User: The target is a putative pterin-4-alpha-carbinolamine dehydratase from Micrococcaceae.

Target sequence: MSPDEVLNTEELERNLQRLPGWSYEAGTLRTRVACASAQQAIDLFAEIAELAQQAEHHPDVDWRFDKLLIALTSHDVGGKITARDVALAQQISHAVLAAQADLG

Starting minibinder: SKEEERKDAEELLDIFMEFLEKKLTEALEKRRFELLEFIIRFFKNRKKEVVEENPDNKAVKKFRVKFNKFIDDIERRMRELQ

Modelled complex:
Amino acid sequence: MSPDEVLNTEELERNLQRLPGWSYEAGTLRTRVACASAQQAIDLFAEIAELAQQAEHHPDVDWRFDKLLIALTSHDVGGKITARDVALAQQISHAVLAAQADLG
Amino acid sequence: SKEEERKDAEELLDIFMEFLEKKLTEALEKRRFELLEFIIRFFKNRKKEVVEENPDNKAVKKFRVKFNKFIDDIERRMRELQ
Repeated sequence: MSPDEVLNTEELERNLQRLPGWSYEAGTLRTRVACASAQQAIDLFAEIAELAQQAEHHPDVDWRFDKLLIALTSHDVGGKITARDVALAQQISHAVLAAQADLG
Repeated sequence: SKEEERKDAEELLDIFMEFLEKKLTEALEKRRFELLEFIIRFFKNRKKEVVEENPDNKAVKKFRVKFNKFIDDIERRMRELQ
């Protein structure tokens, strides 16, 4: 019994339909954020870091000048997707769109 | 172009240090150690790549010294508070 239940294939597919700009591969949710500048990218990273802290769940983030490459998985359950991954992906999507950056 | 890549690296360094000084100091003062560790890891990886891509750039060499000194100070202060 786990409070962080792993999503089955059907649940994952349904949630992916509500996560435009995100894709799934090998136990990982991935997206790419394109910003107008390196400054905007680091400002958005700062917001994502705060979201991760509040969620007690941290993505892998790779900063490439004006772009962020973001990956989410639950390492504590063997690198699978849980409800925490989906919830944080939704919060990140909201932050990206609010900053007027491009998701996906 | 190589000139655009060099300008991008130098701009990245300025943004890099400004963010570090502001956010790490702020997080340390609030004793948000998990946030500090996450941000420090992120920037150590970025610093390593920038240095490897620009080993002979004078600004990058100066940045490396500033970065290392600042991070060492933050990590020492984290240890003292824990």

Expert: Every structure and outcome here is a computed prediction, with nothing measured in a lab.

User: The first step is F to L at position 42, in the binder's second helix, where the ring rests against target F45, V61 and W63. What happens?

Expert: Predicted binding is weaker, and no reliable pose emerges. The starting design, which stays the reference, may need the ring's bulk on this hydrophobic patch.

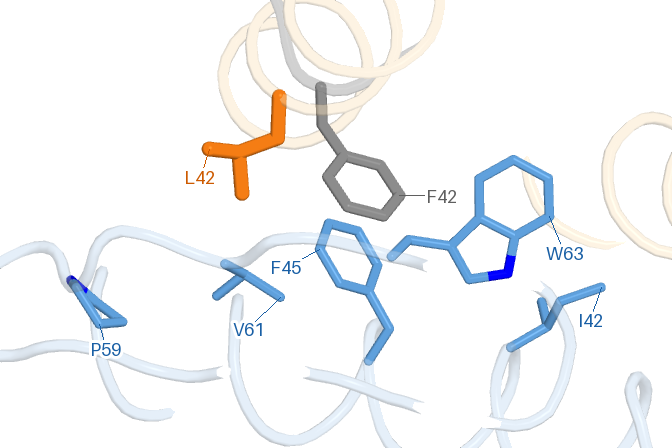
F to L at position 42, with the old side chain gray, the new one orange, and target residues including F45, V61 and W63 blue. In every panel, a dashed line is a polar contact in that particular model; the text follows the consensus of the predictions, so the two can differ.

User: What about E to Y at position 34, in the same helix? The glutamate only grazes target Q53.

Expert: This also weakens predicted binding. The binder's placement becomes uncertain, which that faint contact does not explain.

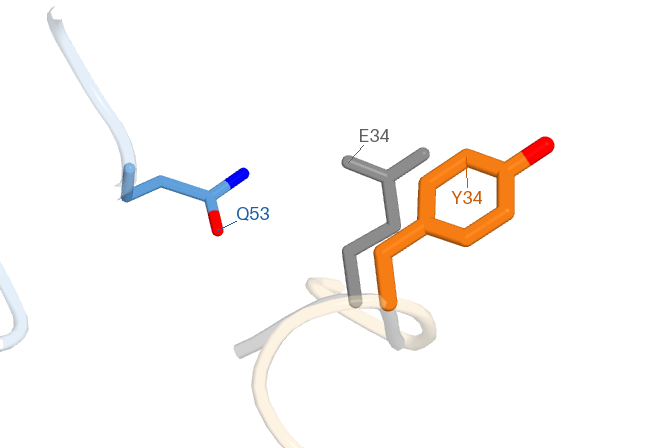
E to Y at position 34, overlaid on the reference pose beside target Q53.

User: A turn along, binder F38 lies against target F45, A49 and H58. How does F to Y at position 38 fare?

Expert: Predicted binding is much stronger, and this becomes the reference. Tyrosine keeps those contacts and adds a hydrogen bond to the backbone of target P59, while binder L35 settles against target Q53. The hydroxyl probably anchors a ring that already fits.

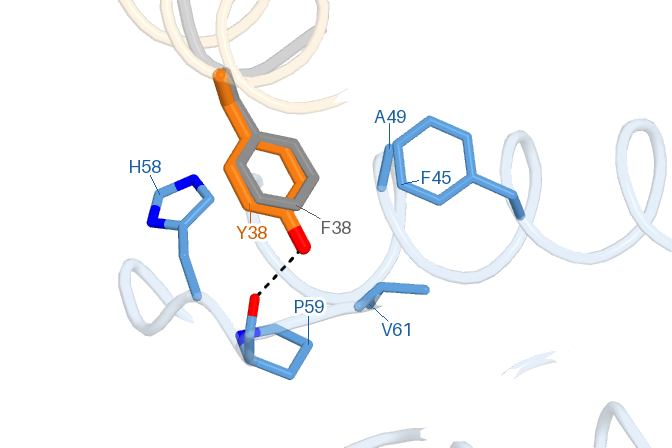
F to Y at position 38, among target F45, A49, H58 and P59.

User: And Y to Q at position 38, replacing that ring and its bond to target P59?

Expert: Binding is predicted to be far weaker, with no dependable pose. Glutamine can form hydrogen bonds, but presumably cannot replace the aromatic surface.

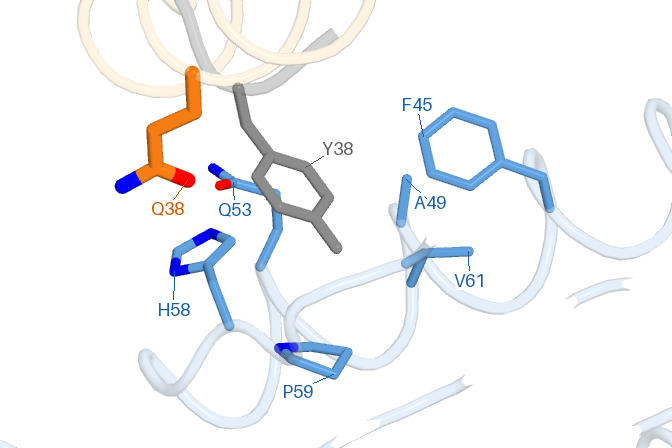
Y to Q at position 38, overlaid on the reference pose near target F45, H58 and P59.

User: In the first helix, binder F16 touches target W63. What does F to L at position 16 do?

Expert: It gives weaker predicted binding. Leucine still reaches W63, but contacts shift elsewhere: among other changes, binder F42 loses target I42, while binder F43 gains target F45. The larger ring may help seat the helices.

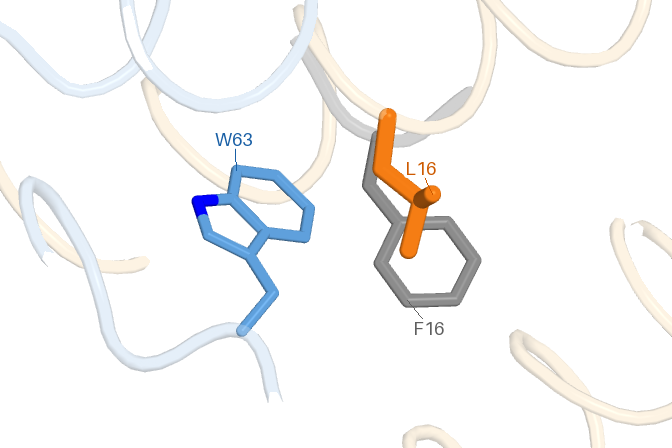
F to L at position 16, beside target W63.

User: Next is F to H at position 43, where the second helix meets target I42.

Expert: Predicted binding weakens sharply, and the binder has no clear placement. Histidine is probably too polar for this hydrophobic spot.

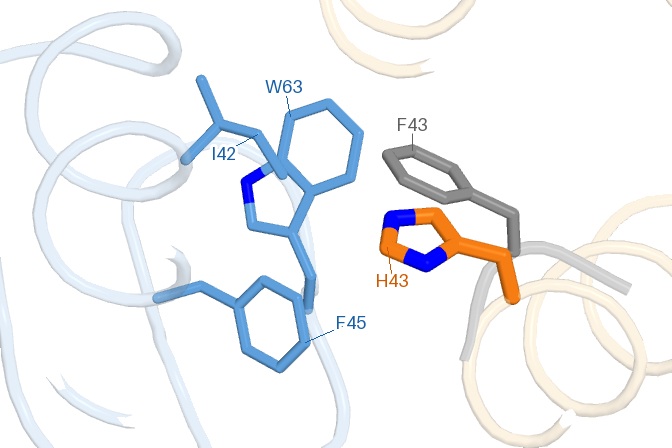
F to H at position 43, near target I42, F45 and W63.

User: Binder F42 currently contacts target I42, F45, V61 and W63. What about F to Y at position 42?

Expert: The result is much weaker predicted binding, without a trustworthy pose. Unlike at position 38, the added hydroxyl may lack room or a hydrogen-bond partner.

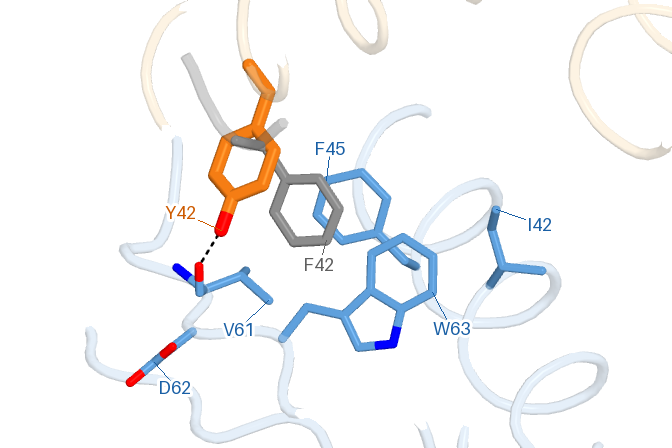
F to Y at position 42, among target I42, F45, V61 and W63.

User: In the reference, binder E34 leans on target H58. Does E to Q at position 34 matter?

Expert: Predicted binding is about the same, so the glutamate stays. Glutamine also rests on H58, suggesting that this contact does not need the charge.

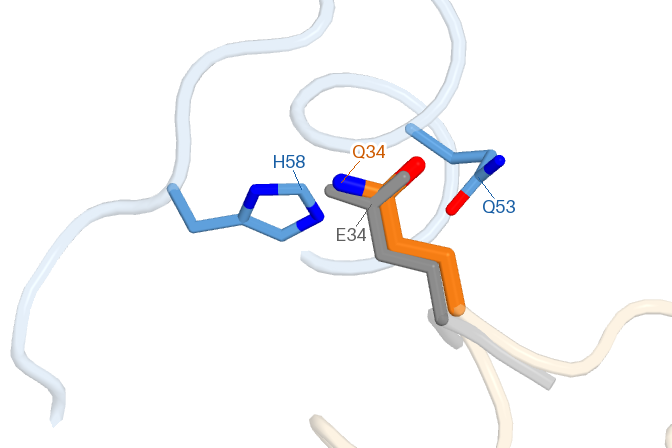
E to Q at position 34, beside target Q53 and H58.

User: What about A to L at position 9, in the first helix? The alanine has no consistent target contact.

Expert: Predicted binding is stronger, and the mutation joins the reference. Leucine just brushes target F65 and may extend the hydrophobic interface, though so light a contact is an incomplete explanation.

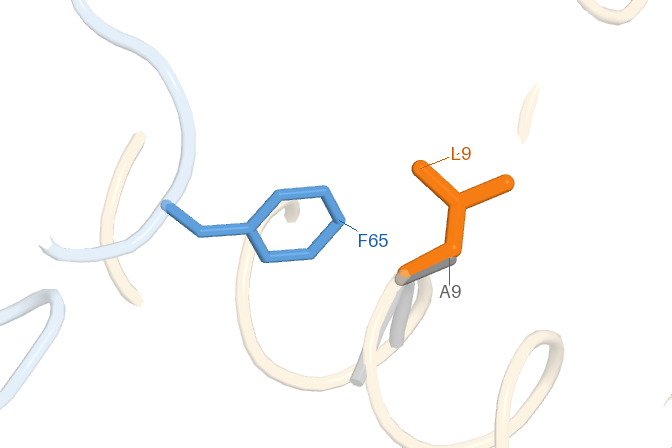
A to L at position 9, near target F65.

User: Further along that helix, binder F19 sits against target I42 and A46. How does F to W at position 19 do?

Expert: It leaves predicted binding far weaker and the pose unresolved. Tryptophan is probably too bulky against this target helix.

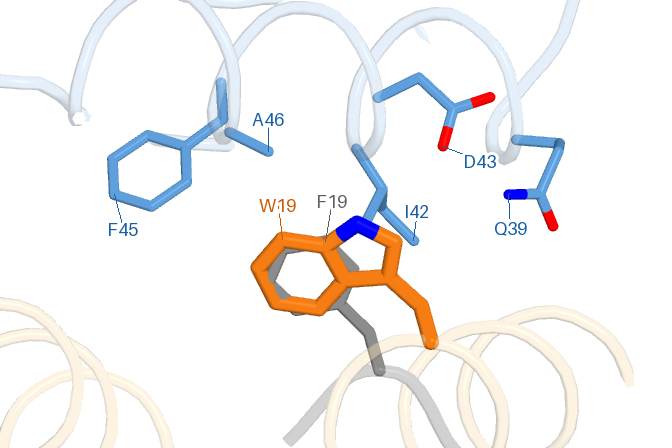
F to W at position 19, facing target I42, F45 and A46.

User: In the second helix, binder E49 forms a salt bridge with target R64 but lies near the negative target D62. What follows from E to W at position 49?

Expert: Predicted binding hardly changes, and the reference stands. Tryptophan finds no lasting contact. Losing an attraction and a repulsion together may roughly cancel out.

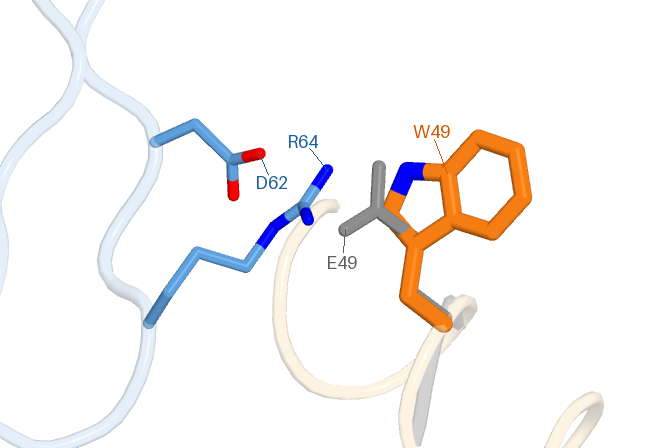
E to W at position 49, near target D62 and R64.

User: The next step is L to K at position 12, where the first helix contacts target W63 and F65.

Expert: Much weaker binding is predicted, with no reliable pose. The likely cost is partly burying a charge where leucine covers aromatic rings.

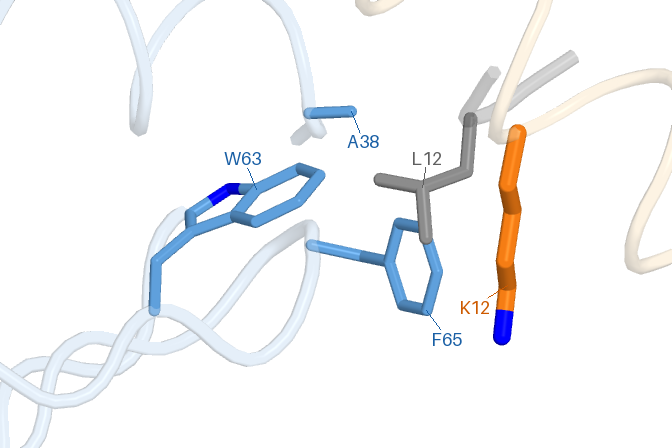
L to K at position 12, near target A38, W63 and F65.

User: And L to Y at position 12, against those same rings?

Expert: Predicted binding is far stronger, making this the reference. Tyrosine keeps both contacts and hydrogen-bonds to the backbone of target W63. As at binder position 38, pairing ring contacts with a backbone bond seems to be the advantage.

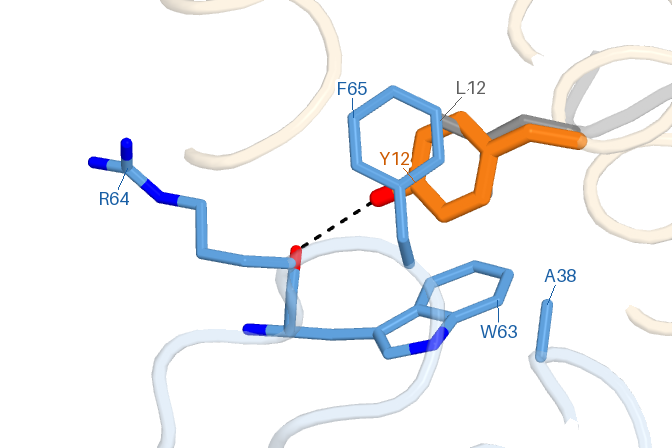
L to Y at position 12, beside target W63, R64 and F65.

User: A turn earlier, binder D8 skims target F65. What does D to R at position 8 do?

Expert: Predicted binding stays level, so the mutation is not kept. Arginine lies more fully against F65, while binder I15 loses target A38, possibly offsetting the gain.

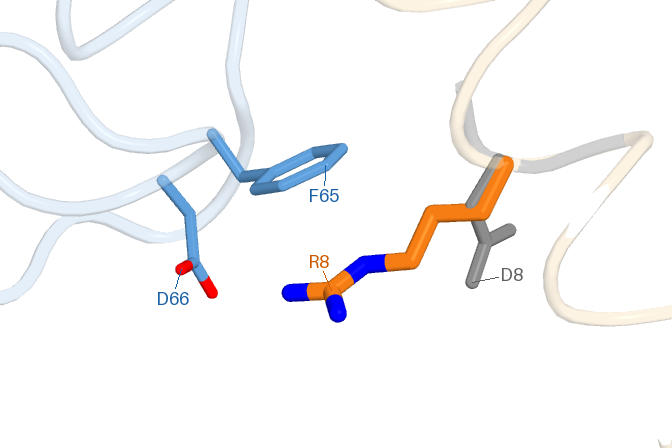
D to R at position 8, near target F65 and D66.

User: What about L to W at position 35? This second-helix leucine touches target A49 and Q53.

Expert: Here predicted binding is weaker. Tryptophan keeps A49 but loses Q53, so its broad ring seems to fit the target helix less well.

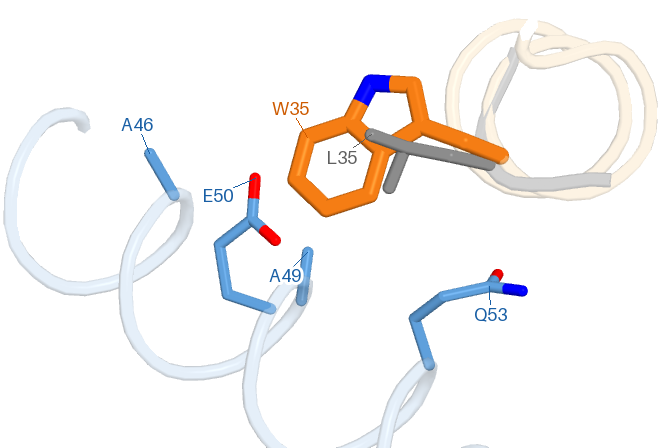
L to W at position 35, facing target A49, E50 and Q53.

User: Binder Y38 still contacts target F45, A49 and H58 and bonds to P59. How does Y to T at position 38 fare?

Expert: Predicted binding becomes much weaker. Threonine only grazes target H58, and binder L35 loses target Q53, although binder E34 gains a hydrogen bond there. Threonine is probably too short to fill the site or reach the target backbone.

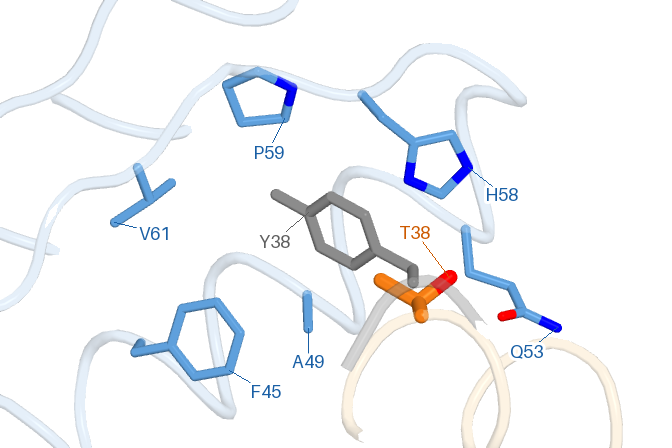
Y to T at position 38, among target F45, A49, H58 and P59.

User: What does F to L at position 42 do in the current reference, where the ring touches target I42, F45, V61 and W63?

Expert: This time predicted binding is stronger, and the mutation is carried forward. Leucine itself contacts only F45, but binder L9, E34 and Y38 gain packing against target F65, H58 and P59, respectively.

The same mutation weakens predicted binding in the starting design, which lacks L9, Y12 and Y38. With those present, a smaller side chain may let the binder settle closer, though no variant shows which of them makes the difference.

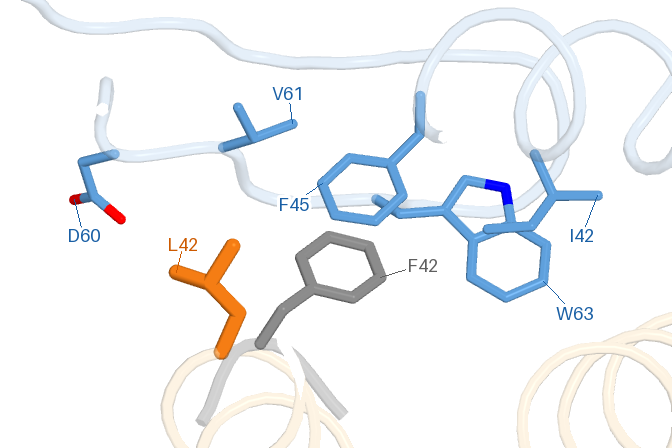
F to L at position 42, among target I42, F45, V61 and W63.

User: And E to D at position 34, where the glutamate rests on target H58?

Expert: Predicted binding is essentially unchanged, and the reference keeps E34. The shorter aspartate leaves H58 and just reaches target Q53, suggesting that the H58 contact contributes little.

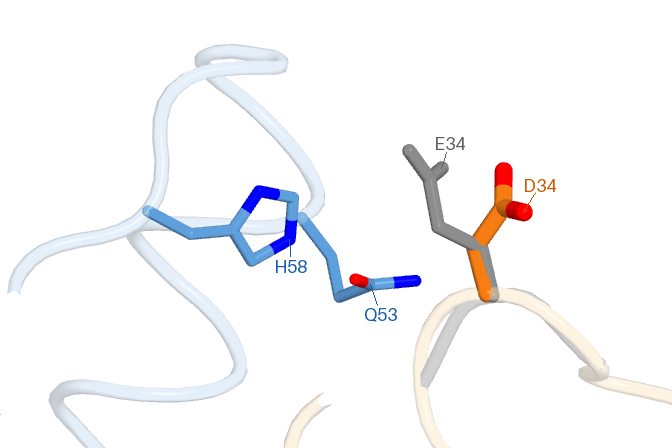
E to D at position 34, near target Q53 and H58.

User: Which design is best overall, and what does this target want from a binder?

Expert: The best combines A to L at position 9, L to Y at position 12, F to Y at position 38 and F to L at position 42. Its predicted binding is far stronger than the starting design's, and its interface is modelled with confidence.

Its sequence: SKEEERKDLEEYLDIFMEFLEKKLTEALEKRRFELLEYIIRLFKNRKKEVVEENPDNKAVKKFRVKFNKFIDDIERRMRELQ

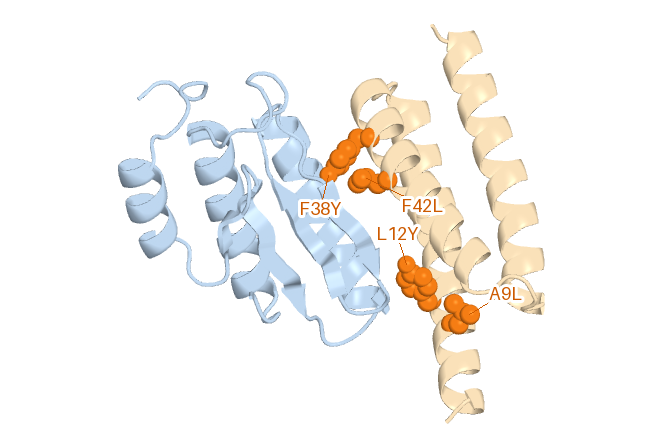
The whole final complex, with the target pale blue, the binder pale orange and side chains that differ from the start as orange spheres.

The predictions favor a hydrophobic face over target I42, F45 and W63, flanked by tyrosines that both pack and hydrogen-bond to the target backbone. Binder Y38 bonds to target P59 and binder Y12 to target W63, and these bring the largest gains.

On that binder face, they favor phenylalanine at positions 16, 19 and 43 and leucine at 9 and 35. Position 42 depends on its surroundings, with leucine preferred once the other three mutations are present. Binder I15 and I39 add hydrophobic contacts, binder K23 and R32 form salt bridges with target E50, and binder R46 bonds to the backbone of target W63, but no step tests these five.

The predictions argue against lysine at binder position 12, histidine at 43, tyrosine at 34 or 42, tryptophan at 19 or 35, and losing the ring at 16 or 38. The binder's acidic residues at 8, 34 and 49 are more forgiving, each accepting at least one replacement with little change in predicted binding.